Swaps in a minibinder against SecB

A tyrosine set in a proline-rich loop is the most distinctive residue at this site on the preprotein translocase subunit SecB from Thermoanaerobacteraceae. The site consists mostly of loops and is faced by a helical minibinder of 81 residues. Every structure and every effect on binding described here is a computer prediction, not a measurement.

Target sequence: MSKKKKESIIEKIENNEIILNKVAGEIVSNTILENDDDIKPVEEFEYEILHVDDNYAEIKLISQIGFEPKTIFNIEIELIGKFNFKQTITIKKIEENIIDILNFMADKMSFIVSFITNEMLKQPYVLPPIVKLKNNKN

Starting binder: DEDEDETEEQRRRRRREERQHMKNVRKVVFNFILENVDLSESDVAEFKAEYEEVEAEAAAGNEEADKYFFRIIARMLRRAQ

Modelled complex:
């Protein structure tokens, strides 16, 4: 962002707790592929603002890691971030800064995925530390 | 429209991280297939050579390397059908 010293929403967090709400992983037997079908990796991230009240917010980060068409493996993870901010927070402020908030949660996401894949696949699948939402067709 | 506030250094770091991420993805996927899909020794040798070519192309900056990689994976899976 700007080098104009805009205060980051992360700097406004007084304390937090990030909870693993859901984890589901499976090894996927190959489906029948047509001769011209391609496989693409899928790393999709979504969020949901669960609650905002005064200085407090709960934000869910929803992840799907796998392939299209469904093959090889599929991992679904939900984290809930519970944040107490130093000042009153609004839904609008959260949405304006959602990427920063999700990136704050992303280290734990990456650790969990690495751990699960190391157990499922004998090799860690390492997510990058920066979450990018798929906001449109881009 | 990308965010114009990203510095050139941040952009280079992001691209480097993305390349490292995809290198990890390719390795995990390829090794998984070799360990779990029944392929002949000659097929394994063929696909290993193709994987090495993909890694060389990726290291050279070819942005199509991942597309080629997943075509290899699809062929490996179809060969075992």
């Amino acid at each position: 962002m700007s080098k104009k010293k805009k205060e980051s929403i992360i700097e406004k967090i007084e304390n937090n707790e990030i909870i693993l709400n859901k984890v589901a992983g499976e090894i996927v037997s190959n489906t029948i592929l047509e001769n011209d079908d391609d496989i693409k990796p899928v790393e999709e991230f979504e969020y949901e603002i669960l609650h905002v009240d005064d200085n407090y917010a709960e934000i869910k980060l929803i992840s799907q890691i796998g392939f299209e068409p469904k093959t090889i493996f599929n991992i679904e993870i939900e984290l809930i971030g519970k944040f107490n901010f130093k000042q009153t927070i609004t839904i609008k402020k959260i949405e304006e800064n959602i990427i920063d908030i999700l990136n704050f949660m992303a280290d734990k996401m990456s650790f969990i995925v690495s751990f699960i894949t190391n157990e499922m696949l004998k090799q860690p699948y390492v997510l990058p530390p920066i979450v990018k939402l798929k906001n449109n067709k881009n | 429209d990308e965010d114009e506030d990203e510095t050139e250094e941040q952009r280079r770091r992001r691209r480097r991280e993305e390349r490292q991420h995809m290198k990890n993805v390719r390795k995990v996927v390829f090794n998984f297939i070799l360990e779990n899909v029944d392929l002949s020794e000659s097929d394994v040798a063929e696909f290993k050579a193709e994987y090495e070519e993909v890694e060389a192309e990726a290291a050279a900056g070819n942005e199509e390397a991942d597309k080629y990689f997943f075509r290899i994976i699809a062929r490996m899976l179809r060969r075992a059908q």

In the starting model, binder helix 1 runs along the target loop containing that tyrosine, Y125, while helix 3 meets target L33, I39, P41 and F67. Each step applies one or more swaps to the binder and is compared with the parent sequence, the best design up to that point.

Step 1. R71S leaves predicted affinity about the same. R71, in helix 3, has no steady partner on the target, and serine only grazes target D37. Binder R78 loses a hydrogen bond to the backbone of target N35 at no evident cost. The parent sequence stays.

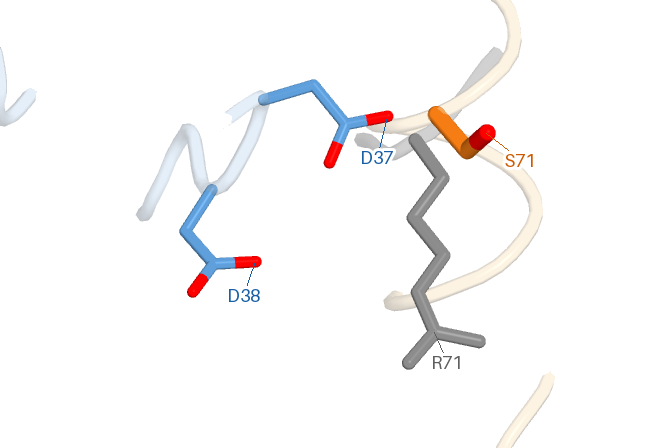
R71S near target D37 and D38, with the old side chain in gray, the new one in orange and target residues in blue. In every panel, a dashed line is a polar contact in that particular model; the text goes by what most predictions agree on, which may be fewer bonds.

Step 2. With E2R, the modelled interaction is essentially unchanged. Position 2 lies in the N-terminal loop, and neither side chain makes lasting contact with the target, which probably explains why reversing the charge matters so little. The swap is not kept.

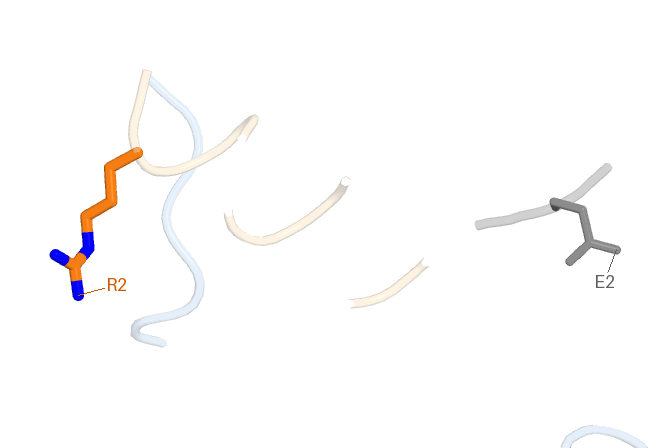
E2R, with the old binder laid onto the new pose and no target residue close enough to draw.

Step 3. D5S and F70I together are predicted to impair binding severely. D5 is a loop residue with no regular target contact, whereas F70, in helix 3, rests against target I39, P41 and F67. The variant cannot be placed reliably on the target. Loss of the ring is the likelier cause, although the swaps are not separated, and both are discarded.

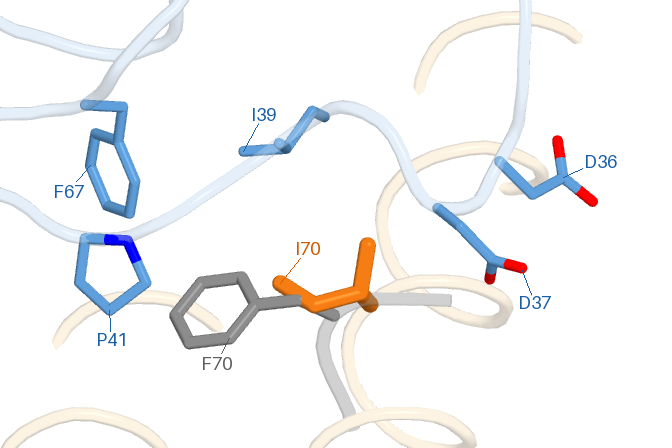
F70I beside target D37, I39, P41 and F67.

Step 4. When V28S is combined with F70T, predicted affinity falls steeply. V28, in helix 1, lies against target Q123 and Y125, so both swaps put a small polar group where a nonpolar one touches the target. Either could be responsible, and the model offers no dependable arrangement to inspect. Neither is kept.

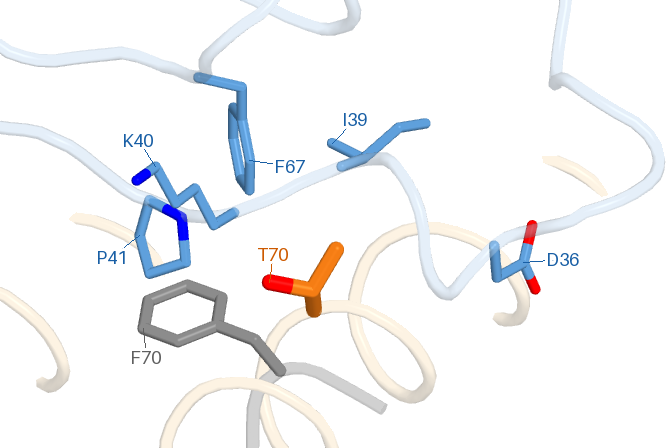
F70T with target I39, K40, P41 and F67.

Step 5. H21Q with K27N makes the modelled interaction weaker. H21, in helix 1, hydrogen-bonds to target E43 and the backbone of target V126, and nestles among target Y125, L127 and P128. K27 only brushes target Q123. Glutamine can form hydrogen bonds but lacks the flat ring, which may matter in this niche. The variant's placement is uncertain, however, and K27N may contribute. The parent sequence stands.

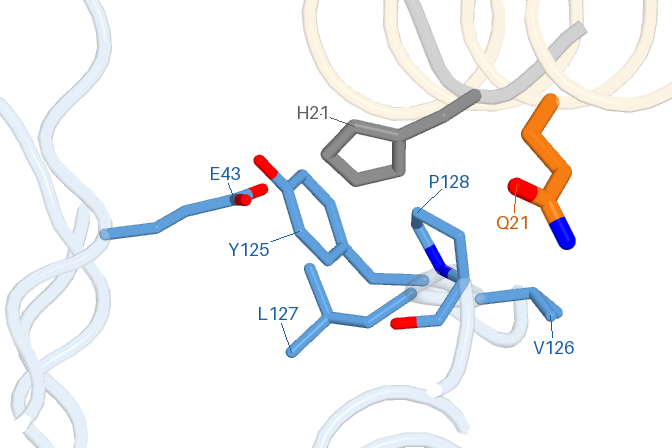
H21Q among target E43, Y125, V126, L127 and P128.

Step 6. F70L alone causes a large fall in predicted affinity. No convincing complex is obtained, and this time the loss belongs to a single position. Leucine is hydrophobic too, so the surface formed by target I39, P41 and F67 appears to need the breadth of an aromatic ring, which can lie against both proline and phenylalanine. That reading also fits the isoleucine and threonine variants. F70 is retained.

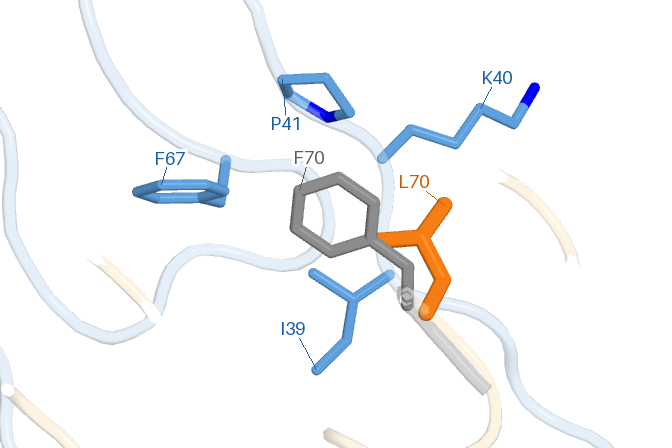
F70L near target I39, P41 and F67, with the variant laid onto the earlier design's pose.

Step 7. E17W has no appreciable effect on predicted binding. E17, in helix 1, skims target P129 and I130, and tryptophan settles against target P128. This edge of the site evidently has room for a large ring, but the added contact brings no modelled gain, and the swap is dropped.

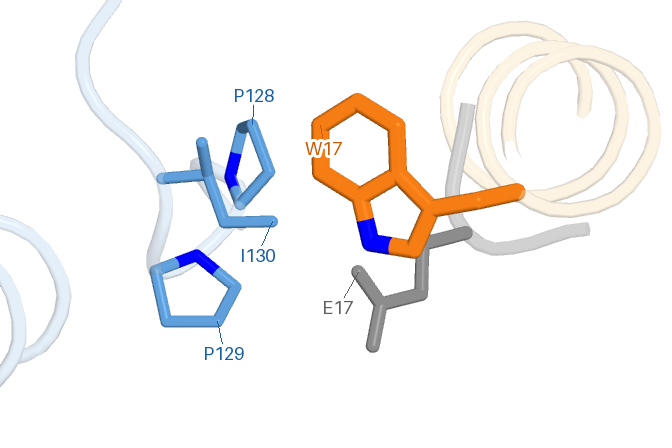
E17W next to target P128, P129 and I130.

Step 8. The swaps N31D, I33A and L77Y lower predicted affinity. In helix 1 of the parent sequence, N31 hydrogen-bonds to target Q123 and I33 lightly touches target I72. L77, in helix 3, leans on target L33. The variant has no trustworthy binding geometry, so the effects of a new charge, a shortened side chain and a bulky phenol cannot be told apart. None is carried forward.

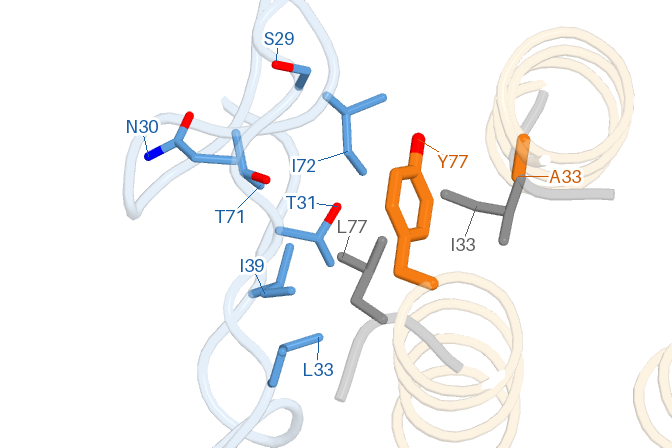
L77Y and I33A near target T31, L33, I39 and I72.

Step 9. After E2V, F70Y and R71I, predicted affinity holds roughly level. Y70 covers target I39, P41 and F67 just as phenylalanine does, while positions 2 and 71 stay clear of the target. Binder N24 loses its hydrogen bonds to the backbone of target P124 and V126 without a net penalty. The result supports the inference that position 70 needs an aromatic ring, but the parent sequence is not replaced.

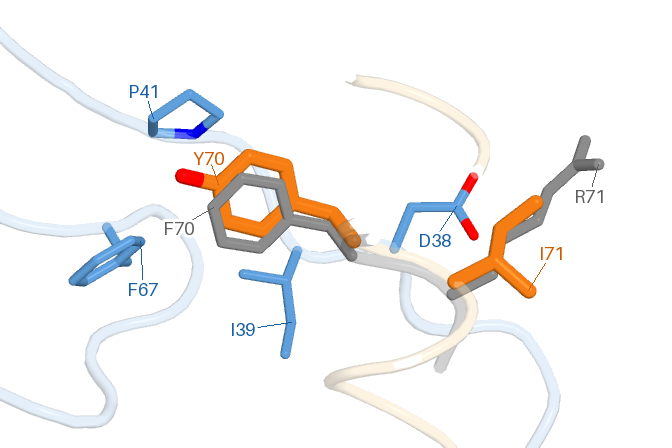
F70Y and R71I with target D38, I39, P41 and F67.

Step 10. H21Y, A74E and R78N make the modelled interaction much weaker. Tyrosine is larger than H21 and may not reproduce its hydrogen bonds to target E43 and V126. In helix 3, A74 sits close to target L33, D37 and I39, where glutamate could bring crowding and charge repulsion. R78 contacts target L33 and hydrogen-bonds to the backbone of target E34 and N35, which the shorter asparagine may not reach. With the variant's position unresolved, these remain conjectures. All are rejected.

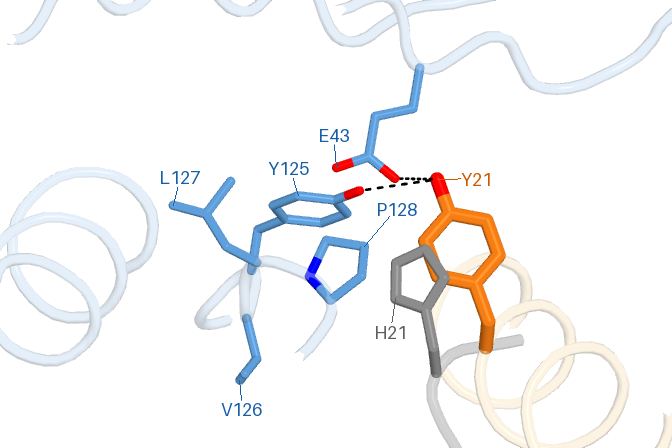
H21Y with target E43, Y125, V126, L127 and P128.

Step 11. F32D is predicted to impair binding greatly. F32, in helix 1, sits against a hydrophobic cluster of target I27, I72 and L121, and the aspartate variant fails to dock with any certainty. The swap probably both removes nonpolar contact and places a charge where it is poorly solvated. F32 stays.

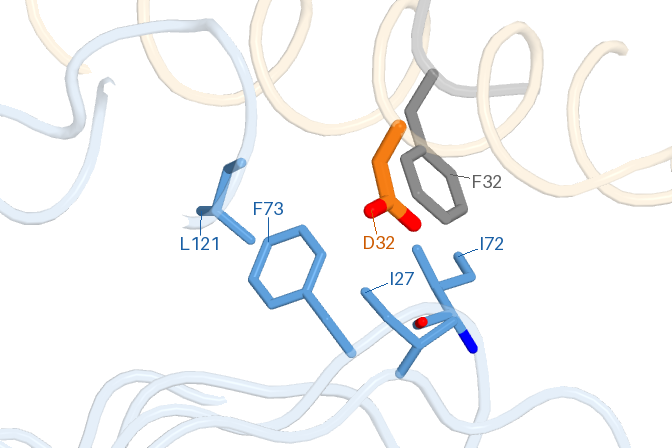
F32D facing target I27, I72, F73 and L121.

Step 12. T7E, N31F and R71E produce little change in the modelled interaction. Positions 7 and 71 have no steady target contact before or after. Phenylalanine at 31 gives up the hydrogen bond to target Q123 and only just reaches that residue, suggesting that the bond is dispensable. The parent sequence is unchanged.

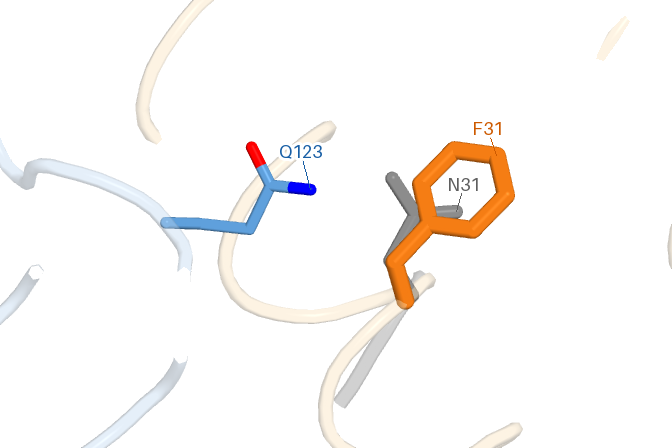
N31F beside target Q123.

Step 13. With L77F and A80G, predicted affinity rises. L77 contacts target L33, whereas phenylalanine spans target L33 and I39. Position 80, near the end of helix 3, stays off the target. Elsewhere, binder V25 gains contact with target F67 and binder F32 with target S29. Wider nonpolar coverage by F77 is a plausible cause, though A80G is not tested separately. Both swaps enter the parent sequence.

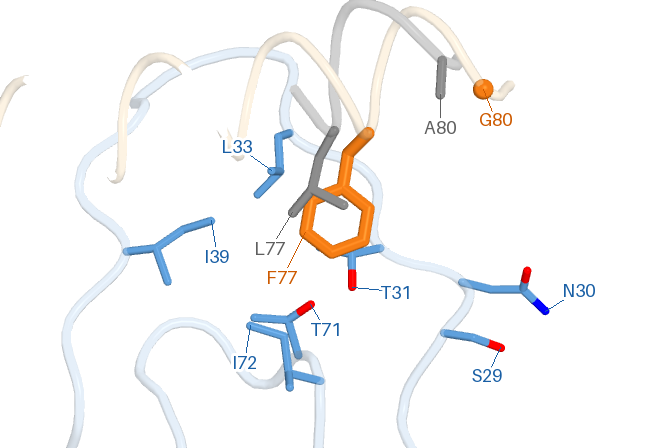
L77F and A80G with target T31, L33, I39 and I72.

Step 14. K67D is predicted to improve binding. Neither lysine nor aspartate at this position in binder helix 3 has a steady target partner. Binder F77 gains contact with target T31 and binder M22 loses contact with target P41, but these shifts do not clearly explain the result. The swap is carried forward.

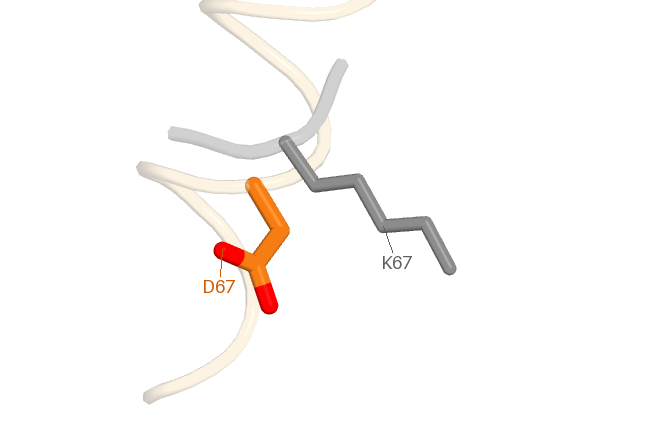
K67D, with no target residue near enough to be drawn.

Step 15. Pairing K27L with F32L sends predicted affinity sharply down. In the current parent sequence K27 lies along target Q123, and F32 meets target I27, I72 and L121. No reliable complex emerges. Leucine may be too small to fill the space around position 32, which would agree with the aspartate result, but K27L could share the blame. Neither swap is kept.

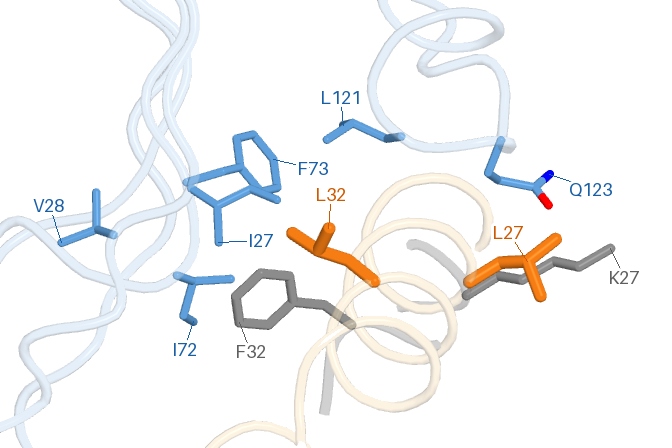
F32L and K27L with target I27, I72, L121 and Q123.

Step 16. Under V25I and I73K, the modelled interaction gets far weaker. At position 25 in helix 1, isoleucine keeps valine's contacts with target F67 and Y125 and adds target P41. In helix 3, I73 only grazes target I39, while lysine presses against it and hydrogen-bonds to its backbone. However, binder F70 loses target F67, and binder F77 loses target T31. The new side chains may gain their contacts by displacing these rings. Both swaps are discarded.

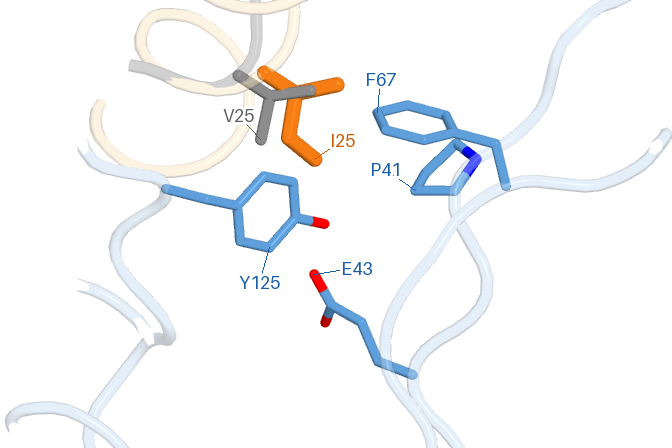
V25I among target P41, E43, F67 and Y125.

Step 17. F77T with R78H brings a large drop in predicted affinity. F77 by now touches target T31, L33, I39 and I72, of which threonine keeps only L33. H78 hydrogen-bonds to the backbone of target L33 and lies against target E34 and N35, residues that R78 only skims in this parent sequence. Helix 1 also shifts its contacts: V28, V29 and F32 meet target F73, but V25 leaves target F67 and Y125, and E18 loses a salt bridge to target K132. The new contacts apparently cannot offset those lost, although neither swap is isolated. The parent sequence stays.

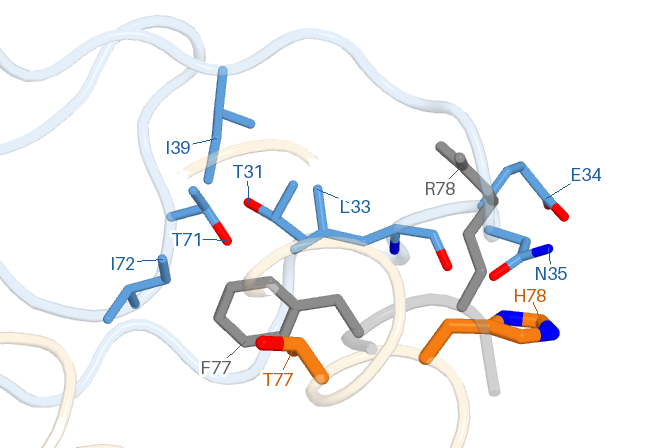
F77T and R78H near target T31, L33, E34, N35, I39 and I72.

Step 18. E4D leaves predicted binding much as it is. The swap shortens an acidic side chain in the N-terminal loop, away from the target. Binder R78 forms a hydrogen bond to the backbone of target N35 with no evident benefit, and the swap is not adopted.

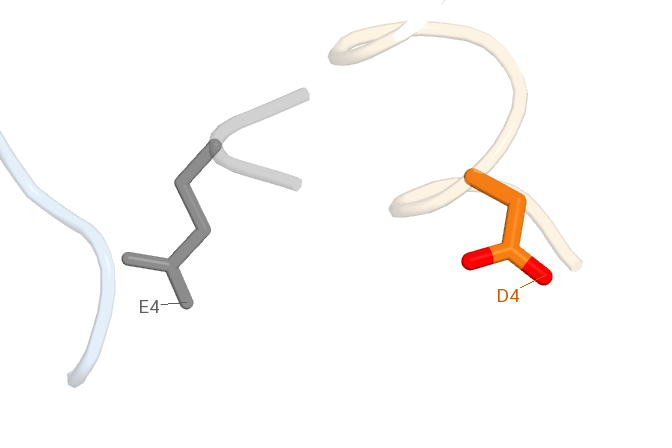
E4D, with the old binder laid onto the new pose and no target residue within drawing range.

Step 19. E8D, E17I and K27S make the modelled interaction stronger. All are in helix 1, where position 8 remains off the target. E17 has no steady contact in this parent sequence, while isoleucine lightly touches target P128, P129 and I130. S27 replaces lysine's side-on contact with target Q123 by a hydrogen bond. That bond and the nonpolar group beside the prolines may both help, but no single swap can be credited. All are kept.

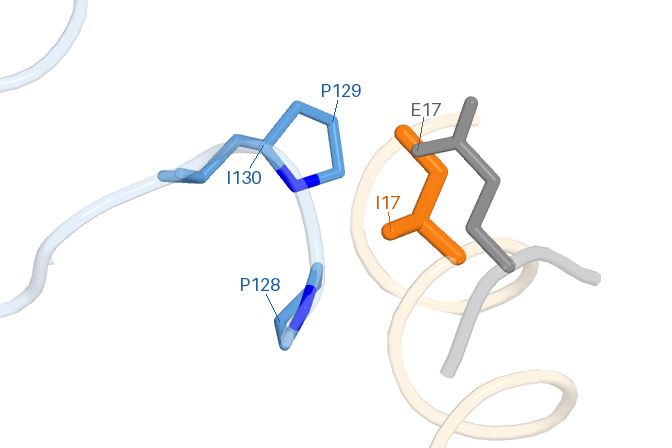
E17I alongside target P128, P129 and I130.

The best design overall comes from step 19 and carries E8D, E17I, K27S, K67D, L77F and A80G. Its predicted binding is far stronger than that of the starting binder, and its interface is modelled with confidence.

Final binder: DEDEDETDEQRRRRRRIERQHMKNVRSVVFNFILENVDLSESDVAEFKAEYEEVEAEAAAGNEEADDYFFRIIARMFRRGQ

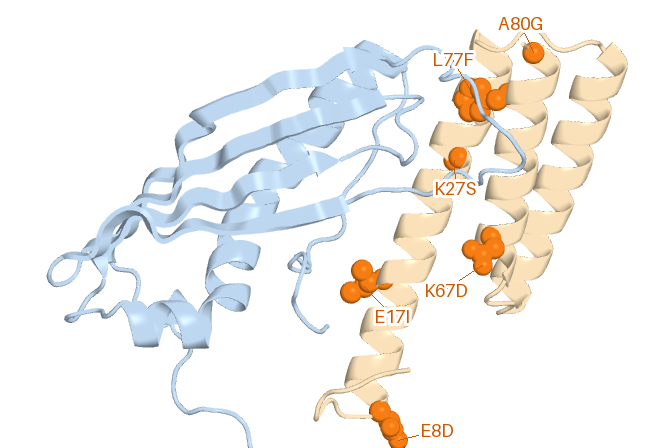
The whole final complex, with the target in pale blue, the binder in pale orange and side chains that differ from the start as orange spheres.

For this target, the predictions favor aromatic rings on the nonpolar patches. Binder position 70 suits phenylalanine or tyrosine against target I39, P41 and F67, and position 32 suits phenylalanine against target I27, I72 and L121. Phenylalanine is also favored at 77, beside target I39 and I72, on evidence from combined swaps only. Along the target's Y125 loop, the best model keeps H21 hydrogen-bonded to target E43 and V126, with valines at 25 and 28 against the tyrosine. Small polar residues at 24, 27 and 31 supply further hydrogen bonds, though those of 24 and 31 appear expendable. The binder's N-terminal loop and position 71 seem tolerant of change.

The predictions argue most clearly against an aliphatic side chain at 70 and an acidic one at 32. Less certainly, they disfavor replacing H21, shrinking 32 or 77, and introducing larger or charged groups at 25, 73 or 74, where they may disturb the neighbouring rings.